A tyrosine on a β-strand is the only aromatic residue in the binding site of this target, a FabA-like domain protein from Prevotellaceae. The binder is a nanobody, numbered sequentially along its chain.

Target sequence: MKLKDNFYTIENATHDADNHVFDVRLNPSHAIYAAHFPDNPITPGACTLQMVGELTEEVAAKPLQLACAKNVKYLAPLTPMATPCPTFALNIRQETNSWLVKAEVKNGEQVFAKLSLVYE

Starting nanobody: QVQLVESGGGVVQPGRSLRLSCAASGSTSGILRMGWYRQAPGKQRELVASILGPIDSKNYADSVKGRFTISRDNSKNTMYLQMNSLKPEDTAVYYCYALVIIPLGEYELTATRYWGQGTQVTVSS

Backbone model:
């Protein structure tokens, strides 16, 4: 169940110290969207969480597993029609055996989700 | 609260098999993922295998791939680890875990791991 290059593609990635900013393009024709509100599709929260994990794996260059979610807030619906190219801004800090990730999913000033996660 | 109880550990010779069980009880409806970690003396805890909720998506550490099989029986809330072709380096305490979603409100959540007490597996000639 991998979403990269199927549900979304990475159009741009910028890396500066612990900060990693990904501009992604959502695929509005994906079956996930057809199954959920076909006239006005909404990105499922589970997909947003999965995308953060996959983008973190891009930075870590290895497979990771979610160890815990300290907090996940879904602040606004992320629709591919209104926001086809959202930004995933990640702060990633590596500890001995874990990766601490704070993520914002946004488009300009609008924030769709905030996540605080630990991967191993 | 979720409680996890492991069983099936023991002492076996190299090349033999063991089957571990992990029975989950309590508030099990929020379980997103279950799996096994192991910890050998003086080493860090490492992931062995995991299974994602209803989808039955399985993941294995490279060191056990092809030898270990994770499975579950949802009717019994029980997860299994079949360990074949055991090697001395598989000697460890094996811990069952469950990653559980905890809602804090309609649009907010956390998730945390609950752990079993561990079961010893010893592979020695």
């Amino acid at each position: 169940m991998k979403l990269k290059d199927n549900f979304y593609t990475i159009e741009n990635a910028t890396h500066d110290a612990d900060n990693h900013v990904f501009d992604v393009r959502l695929n509005p024709s994906h079956a996930i969207y057809a199954a959920h509100f076909p006239d006005n599709p909404i990105t499922p929260g589970a997909c947003t969480l999965q995308m953060v994990g996959e983008l973190t794996e891009e930075v870590a260059a290895k497979p990771l597993q979610l160890a815990c979610a300290k907090n996940v807030k879904y602040l606004a619906p992320l629709t591919p029609m209104a926001t086809p190219c959202p930004t995933f801004a990640l702060n990633i800090r590596q500890e001995t055996n874990s990766w601490l990730v704070k993520a914002e999913v946004k488009n300009g000033e609008q924030v769709f989700a905030k996540l605080s996660l630990v991967y191993e | 609260q979720v409680q996890l109880v492991e069983s099936g550990g023991g002492v076996v010779q190299p090349g033999r098999s063991l089957r571990l069980s992990c029975a989950a009880s309590g508030s099990t409806s929020g379980i997103l993922r279950m799996g096994w970690y192991r910890q050998a003396p003086g080493k860090q805890r490492e992931l062995v295998a995991s299974i994602l909720g209803p989808i039955d998506s399985k993941n294995y550490a490279d060191s056990v791939k092809g030898r270990f099989t994770i499975s579950r029986d949802n009717s019994k809330n029980t997860m299994y680890l079949q360990m074949n072709s055991l090697k001395p380096e598989d000697t460890a305490v094996y811990y069952c875990y469950a990653l559980v979603i905890i809602p804090l409100g309609e649009y907010e959540l956390t998730a945390t791991r609950y752990w079993g007490q561990g079961t010893q597996v010893t592979v020695s000639s």

Nothing here is measured in a lab: every structure and outcome is a computed prediction.

At the start, the nanobody's CDR3 runs alongside the target strand, with Tyr107, Leu109 and Ala111 making backbone hydrogen bonds to target Tyr74, Val72 and Ala69, respectively. Each mutant is made from, and compared with, the best nanobody so far, the incumbent.

What happens with asparagine in place of both Leu104 and Leu109, arginine in place of Tyr107 and aspartate in place of Glu108?

Prediction: These CDR3 mutations are predicted to be strongly deleterious. No reliable binding arrangement emerges. Asparagine may be too polar to replace Leu109 against target Val72, but no single mutation can be blamed.

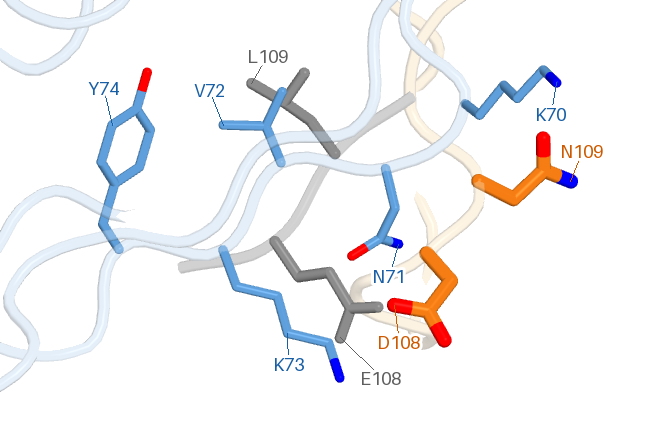
Aspartate 108 and asparagine 109 overlaid on the earlier pose by target Asn71, Val72 and Lys73, with old side chains gray, new ones orange and target residues blue. These views use one predicted model apiece and draw its polar contacts as dashes; some don't hold up in repeat predictions, and the text doesn't count them.

What about isoleucine in place of both Leu104 and Tyr107, glutamine in place of Leu109 and leucine in place of Arg113?

Prediction: This mutant is predicted to diminish binding sharply. Its placement is uncertain, though leucine cannot reproduce the salt bridge from CDR3's Arg113 to target Glu120.

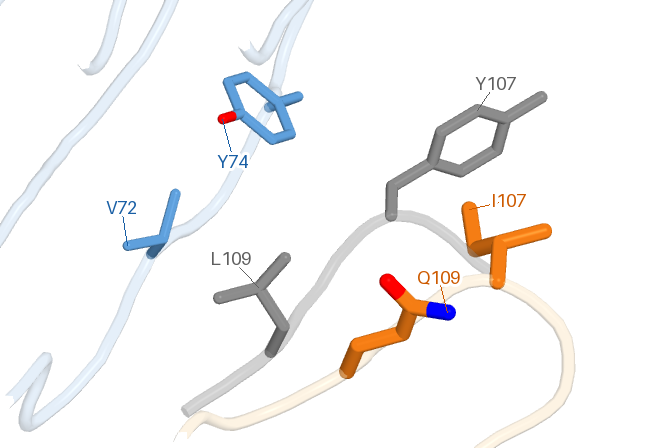
Glutamine 109 and isoleucine 107 overlaid on the earlier pose, with target Val72 and Tyr74.

How does the nanobody fare with lysine in place of Ser50 and aspartate in place of Glu108?

Prediction: The pair is predicted to destabilize the complex severely, leaving no dependable model. In the incumbent, CDR2's Ser50 hydrogen-bonds to target Gln65, and Glu108 to target Asn71. Lysine may be too long for one bond, or aspartate too short for the other.

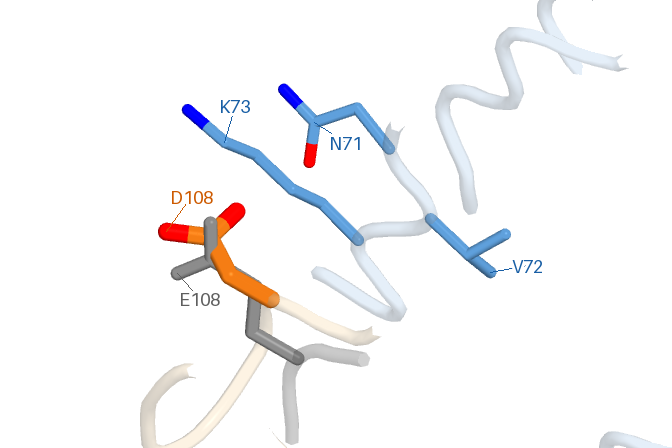
Aspartate 108 with target Asn71, Val72 and Lys73.

What does glycine in place of Tyr107 do?

Prediction: It is predicted to be strongly deleterious. The backbone bond to target Tyr74 survives, so the contacts do not explain the result. Glycine may loosen the loop in this particular sequence.

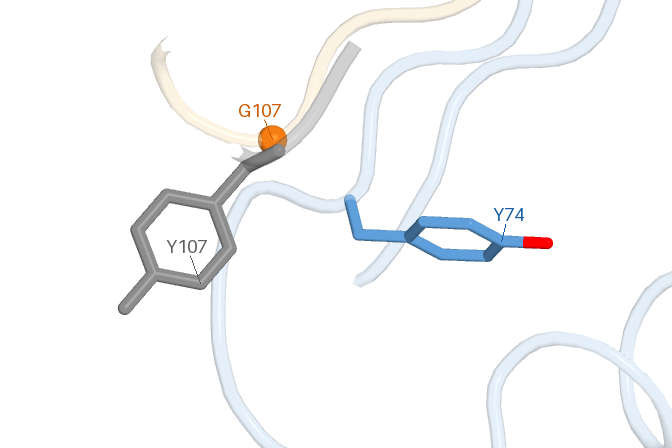
Glycine 107 with target Tyr74.

What follows from tyrosine in place of Ser50, isoleucine in place of Leu99, phenylalanine in place of Tyr107 and histidine in place of Arg113?

Prediction: Together they are predicted to diminish binding greatly. The mutant cannot be placed reliably. Possible causes include crowding at target Gln65 and loss of the salt bridge, since histidine is mostly uncharged.

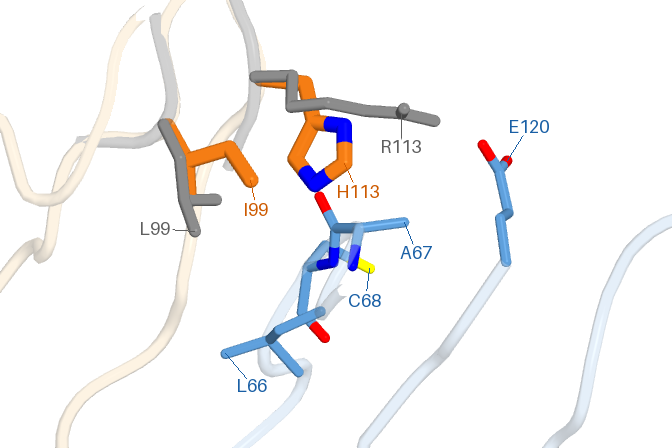
Histidine 113 and isoleucine 99 overlaid on the earlier pose, with target Leu66, Ala67 and Glu120.

What does phenylalanine in place of Leu109 do?

Prediction: It is predicted to boost binding, and this mutant becomes the incumbent. Phenylalanine keeps the backbone bond and packing with target Val72 and also reaches target Tyr74. The broader ring probably covers this hydrophobic patch better, outweighing a lost hydrogen bond from framework Gln44 to target Asn97.

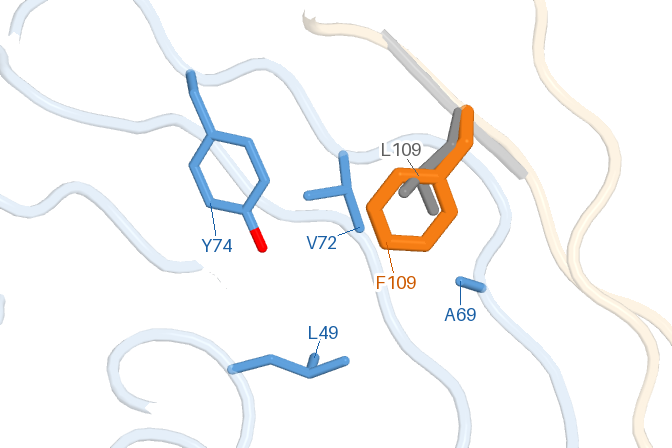
Phenylalanine 109 with target Leu49, Ala69, Val72 and Tyr74.

What about histidine in place of Arg33, lysine in place of Tyr97, glutamine in place of Tyr107 and valine in place of Phe109?

Prediction: The set is predicted to be highly deleterious, with no trustworthy pose. It replaces two partners of target Gln65, CDR1's Arg33 and CDR3's Tyr97, and both rings resting against target Tyr74. Any of these changes could matter.

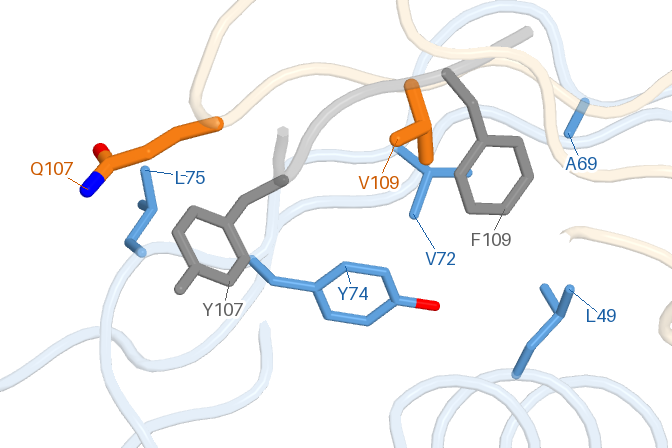
Valine 109 and glutamine 107 with target Val72 and Tyr74.

How do methionine in place of Phe109 and serine in place of Thr110 compare?

Prediction: They are predicted to diminish binding. Methionine holds on to target Val72 but loses target Tyr74, while serine only grazes target Lys70, where threonine packs. Reduced packing is a plausible cause, although the Gln44 hydrogen bond returns.

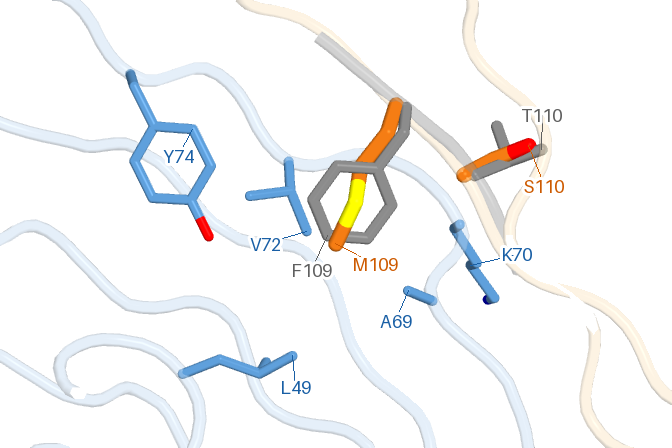
Methionine 109 and serine 110 with target Lys70, Val72 and Tyr74.

What happens with asparagine in place of Tyr97 and tyrosine in place of Phe109?

Prediction: This pair is predicted to destabilize the complex greatly, and its geometry is unresolved. Asparagine may fall short of target Gln65, Tyr97's hydrogen-bond partner, or the new hydroxyl at 109 may suit the hydrophobic patch poorly.

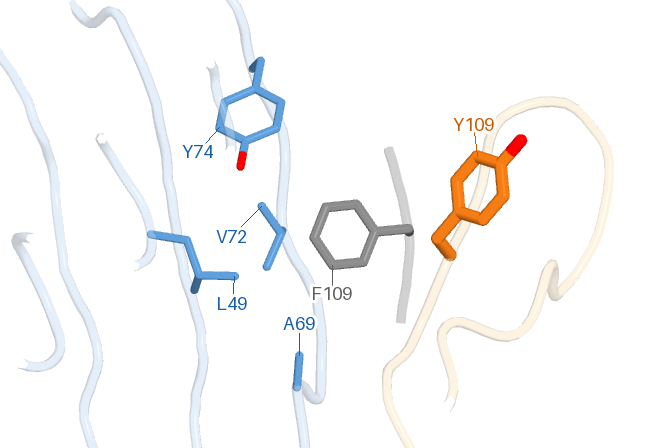
Tyrosine 109 overlaid on the earlier pose, with target Leu49, Val72 and Tyr74.

And threonine in place of Phe109?

Prediction: Threonine is predicted to be strongly deleterious. The backbone bond remains, but its side chain packs against neither target Val72 nor target Tyr74. Neighbouring Tyr107 and Thr110 lose packing too. New hydrogen bonds from Thr110 to the target backbone apparently cannot make up for nonpolar bulk at 109.

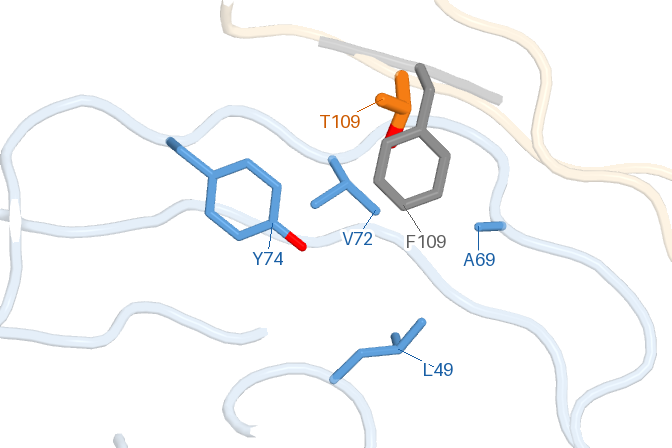
Threonine 109 with target Leu49, Val72 and Tyr74.

What is the effect of arginine in place of Ala111?

Prediction: It is predicted to diminish binding sharply, and no convincing complex forms. Ala111 pairs backbone to backbone with target Ala69, an approach that probably leaves no room for a long, charged side chain.

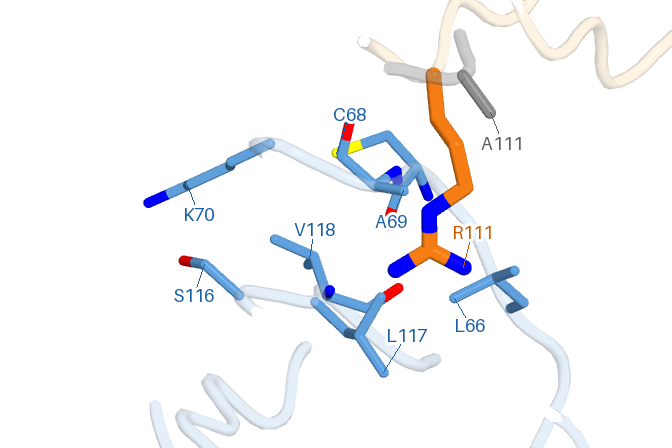
Arginine 111 overlaid on the earlier pose, with target Leu66, Cys68 and Ala69.

How about tyrosine in place of Leu99?

Prediction: This CDR3 mutation is predicted to destabilize the complex severely, leaving its arrangement in doubt. Leu99 nestles against target Leu66, where a larger ring with a polar tip may not fit.

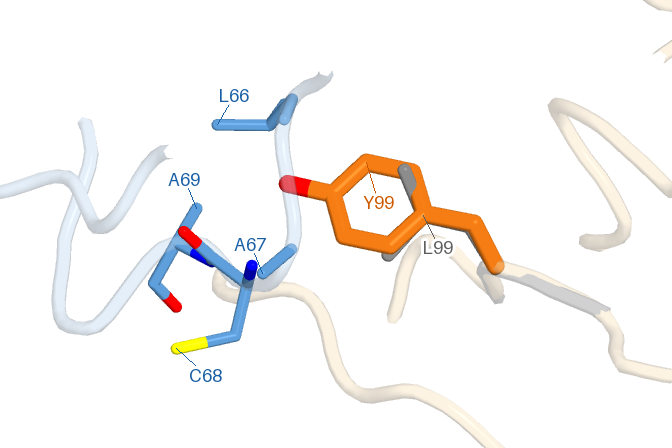
Tyrosine 99 overlaid on the earlier pose, with target Leu66, Ala67 and Cys68.

What comes of isoleucine in place of Thr112 and lysine in place of Arg113?

Prediction: The mutant is predicted to be deleterious. Lysine keeps the salt bridge and the packing against target Ala67, but lacks arginine's hydrogen bond to that residue's backbone. Position 112 loses a faint contact with target Cys68, while Ala111 gains packing against target Ala69. Either mutation could be responsible.

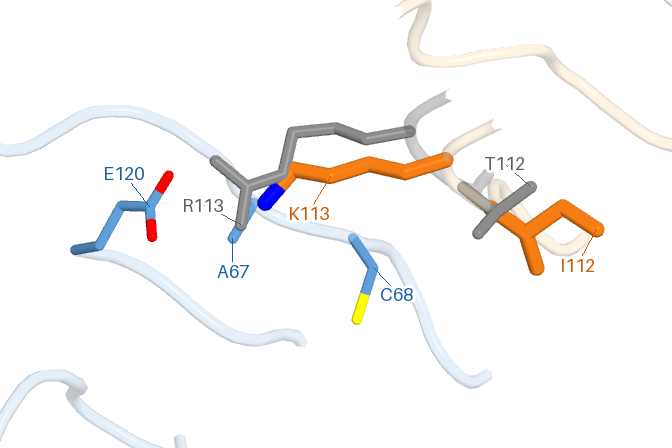
Lysine 113 and isoleucine 112 with target Ala67, Cys68 and Glu120.

What about threonine in place of Arg33, glycine in place of Tyr107, aspartate in place of Glu108 and leucine in place of Phe109?

Prediction: The combination is predicted to diminish binding greatly, with no reliable pose. Giving up Phe109's contact with target Tyr74 probably contributes, though its share is unknown.

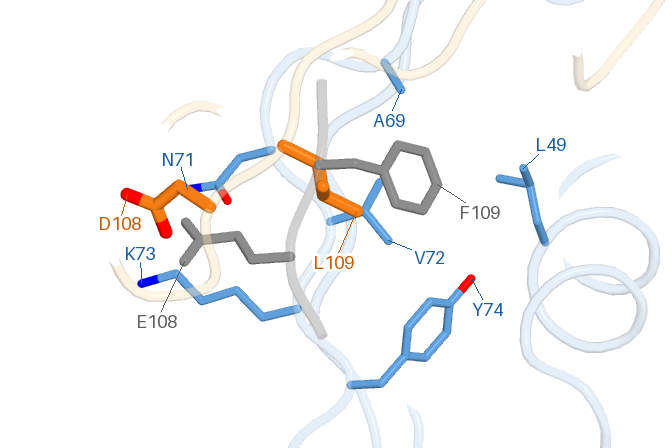
Leucine 109 and aspartate 108 with target Asn71, Val72, Lys73 and Tyr74.

What does arginine in place of Glu108 do?

Prediction: It is predicted to destabilize the complex. The hydrogen bond and packing with target Asn71 disappear. Arginine still lies against target Lys73, where the two positive charges presumably repel.

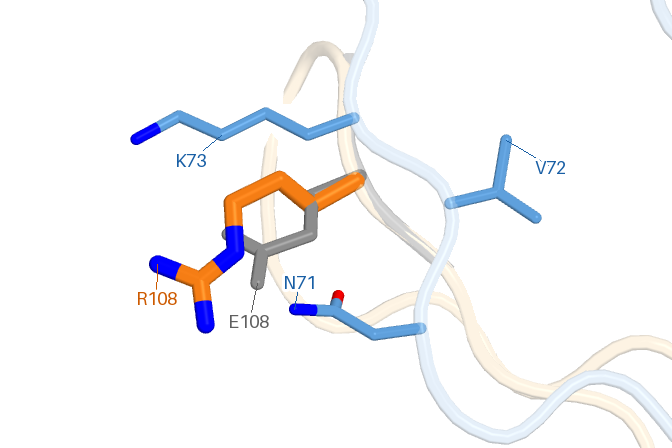
Arginine 108 with target Asn71 and Lys73.

What happens with isoleucine in place of Arg33 and aspartate in place of Thr110?

Prediction: The pair is predicted to be beneficial and joins Phe109 in the incumbent. Position 33 shifts from target Gln65 to target Leu66, a natural partner for isoleucine, and CDR2's Leu52, Pro54 and Ile55 settle against target Ala46 in a helix. Aspartate only brushes target Lys70, though their charges are complementary. The wider hydrophobic contact may explain the gain, but neither mutation is tested alone.

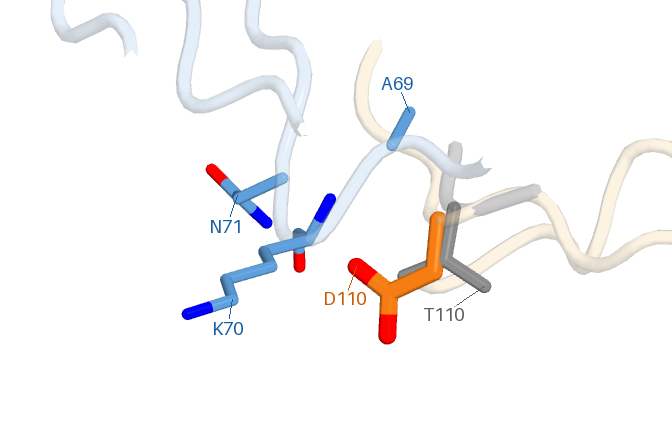
Aspartate 110 with target Ala69, Lys70 and Asn71.

What follows from asparagine in place of Leu104, proline in place of both Glu106 and Thr112, and glycine in place of Tyr107?

Prediction: This set is predicted to stabilize the complex and is carried forward. Glycine keeps the backbone bond to target Tyr74 but gives up the ring's packing. Asn104 and Pro112 merely skim the target, and Pro106 makes no lasting contact, while Leu99 gains packing against target Ala67 and Cys68. Since glycine alone is predicted to be strongly deleterious in the starting nanobody, context seems to matter; perhaps the prolines offset its flexibility.

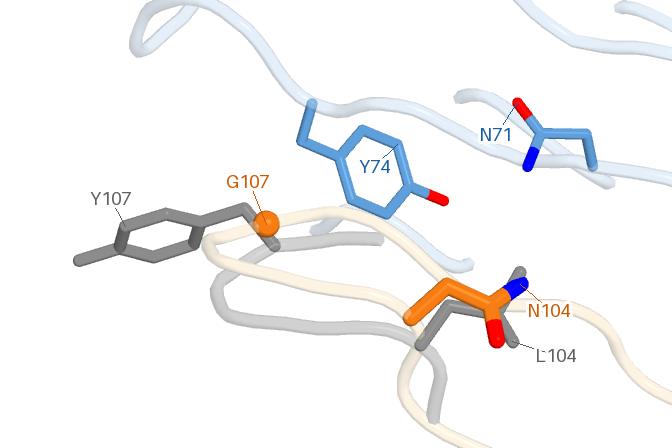
Glycine 107 and asparagine 104 with target Asn71 and Tyr74.

That mutant is the best design overall and is predicted to bind far better than the start.

Final nanobody: QVQLVESGGGVVQPGRSLRLSCAASGSTSGILIMGWYRQAPGKQRELVASILGPIDSKNYADSVKGRFTISRDNSKNTMYLQMNSLKPEDTAVYYCYALVIIPNGPGEFDAPRYWGQGTQVTVSS

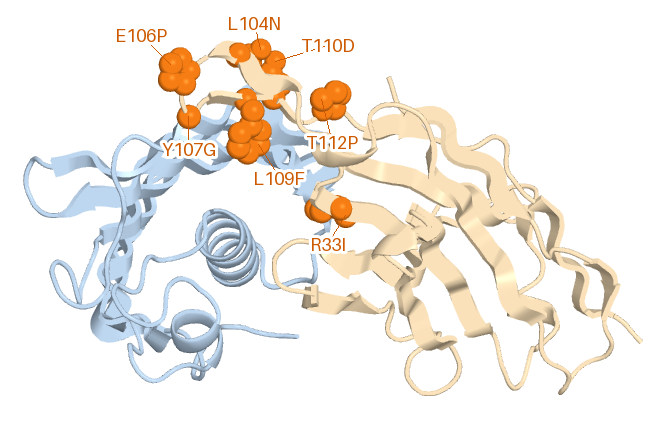
The final complex, with the target pale blue, the nanobody pale orange and side chains that differ from the start as orange spheres.

Against this target, the predictions favor a CDR3 that pairs with the target strand through its backbone at 107, 109 and 111. They favor phenylalanine at 109 to cover target Val72 and Tyr74, a small alanine at 111 and leucine at 99. Among polar contacts, the best design retains Glu108 beside target Asn71 and Lys73, Arg113 opposite target Glu120, and Tyr97 bonded to target Gln65. Hydrophobic CDR1 and CDR2 residues extend the interface over target Leu66, Ala46 and Leu49, though Ile33 is supported only together with Asp110.

The predictions disfavor small or polar residues at 109, added bulk at 99 or 111, and positive charge at 108. Glycine at 107 is tolerated only alongside other mutations, so its effect should be checked in each new sequence.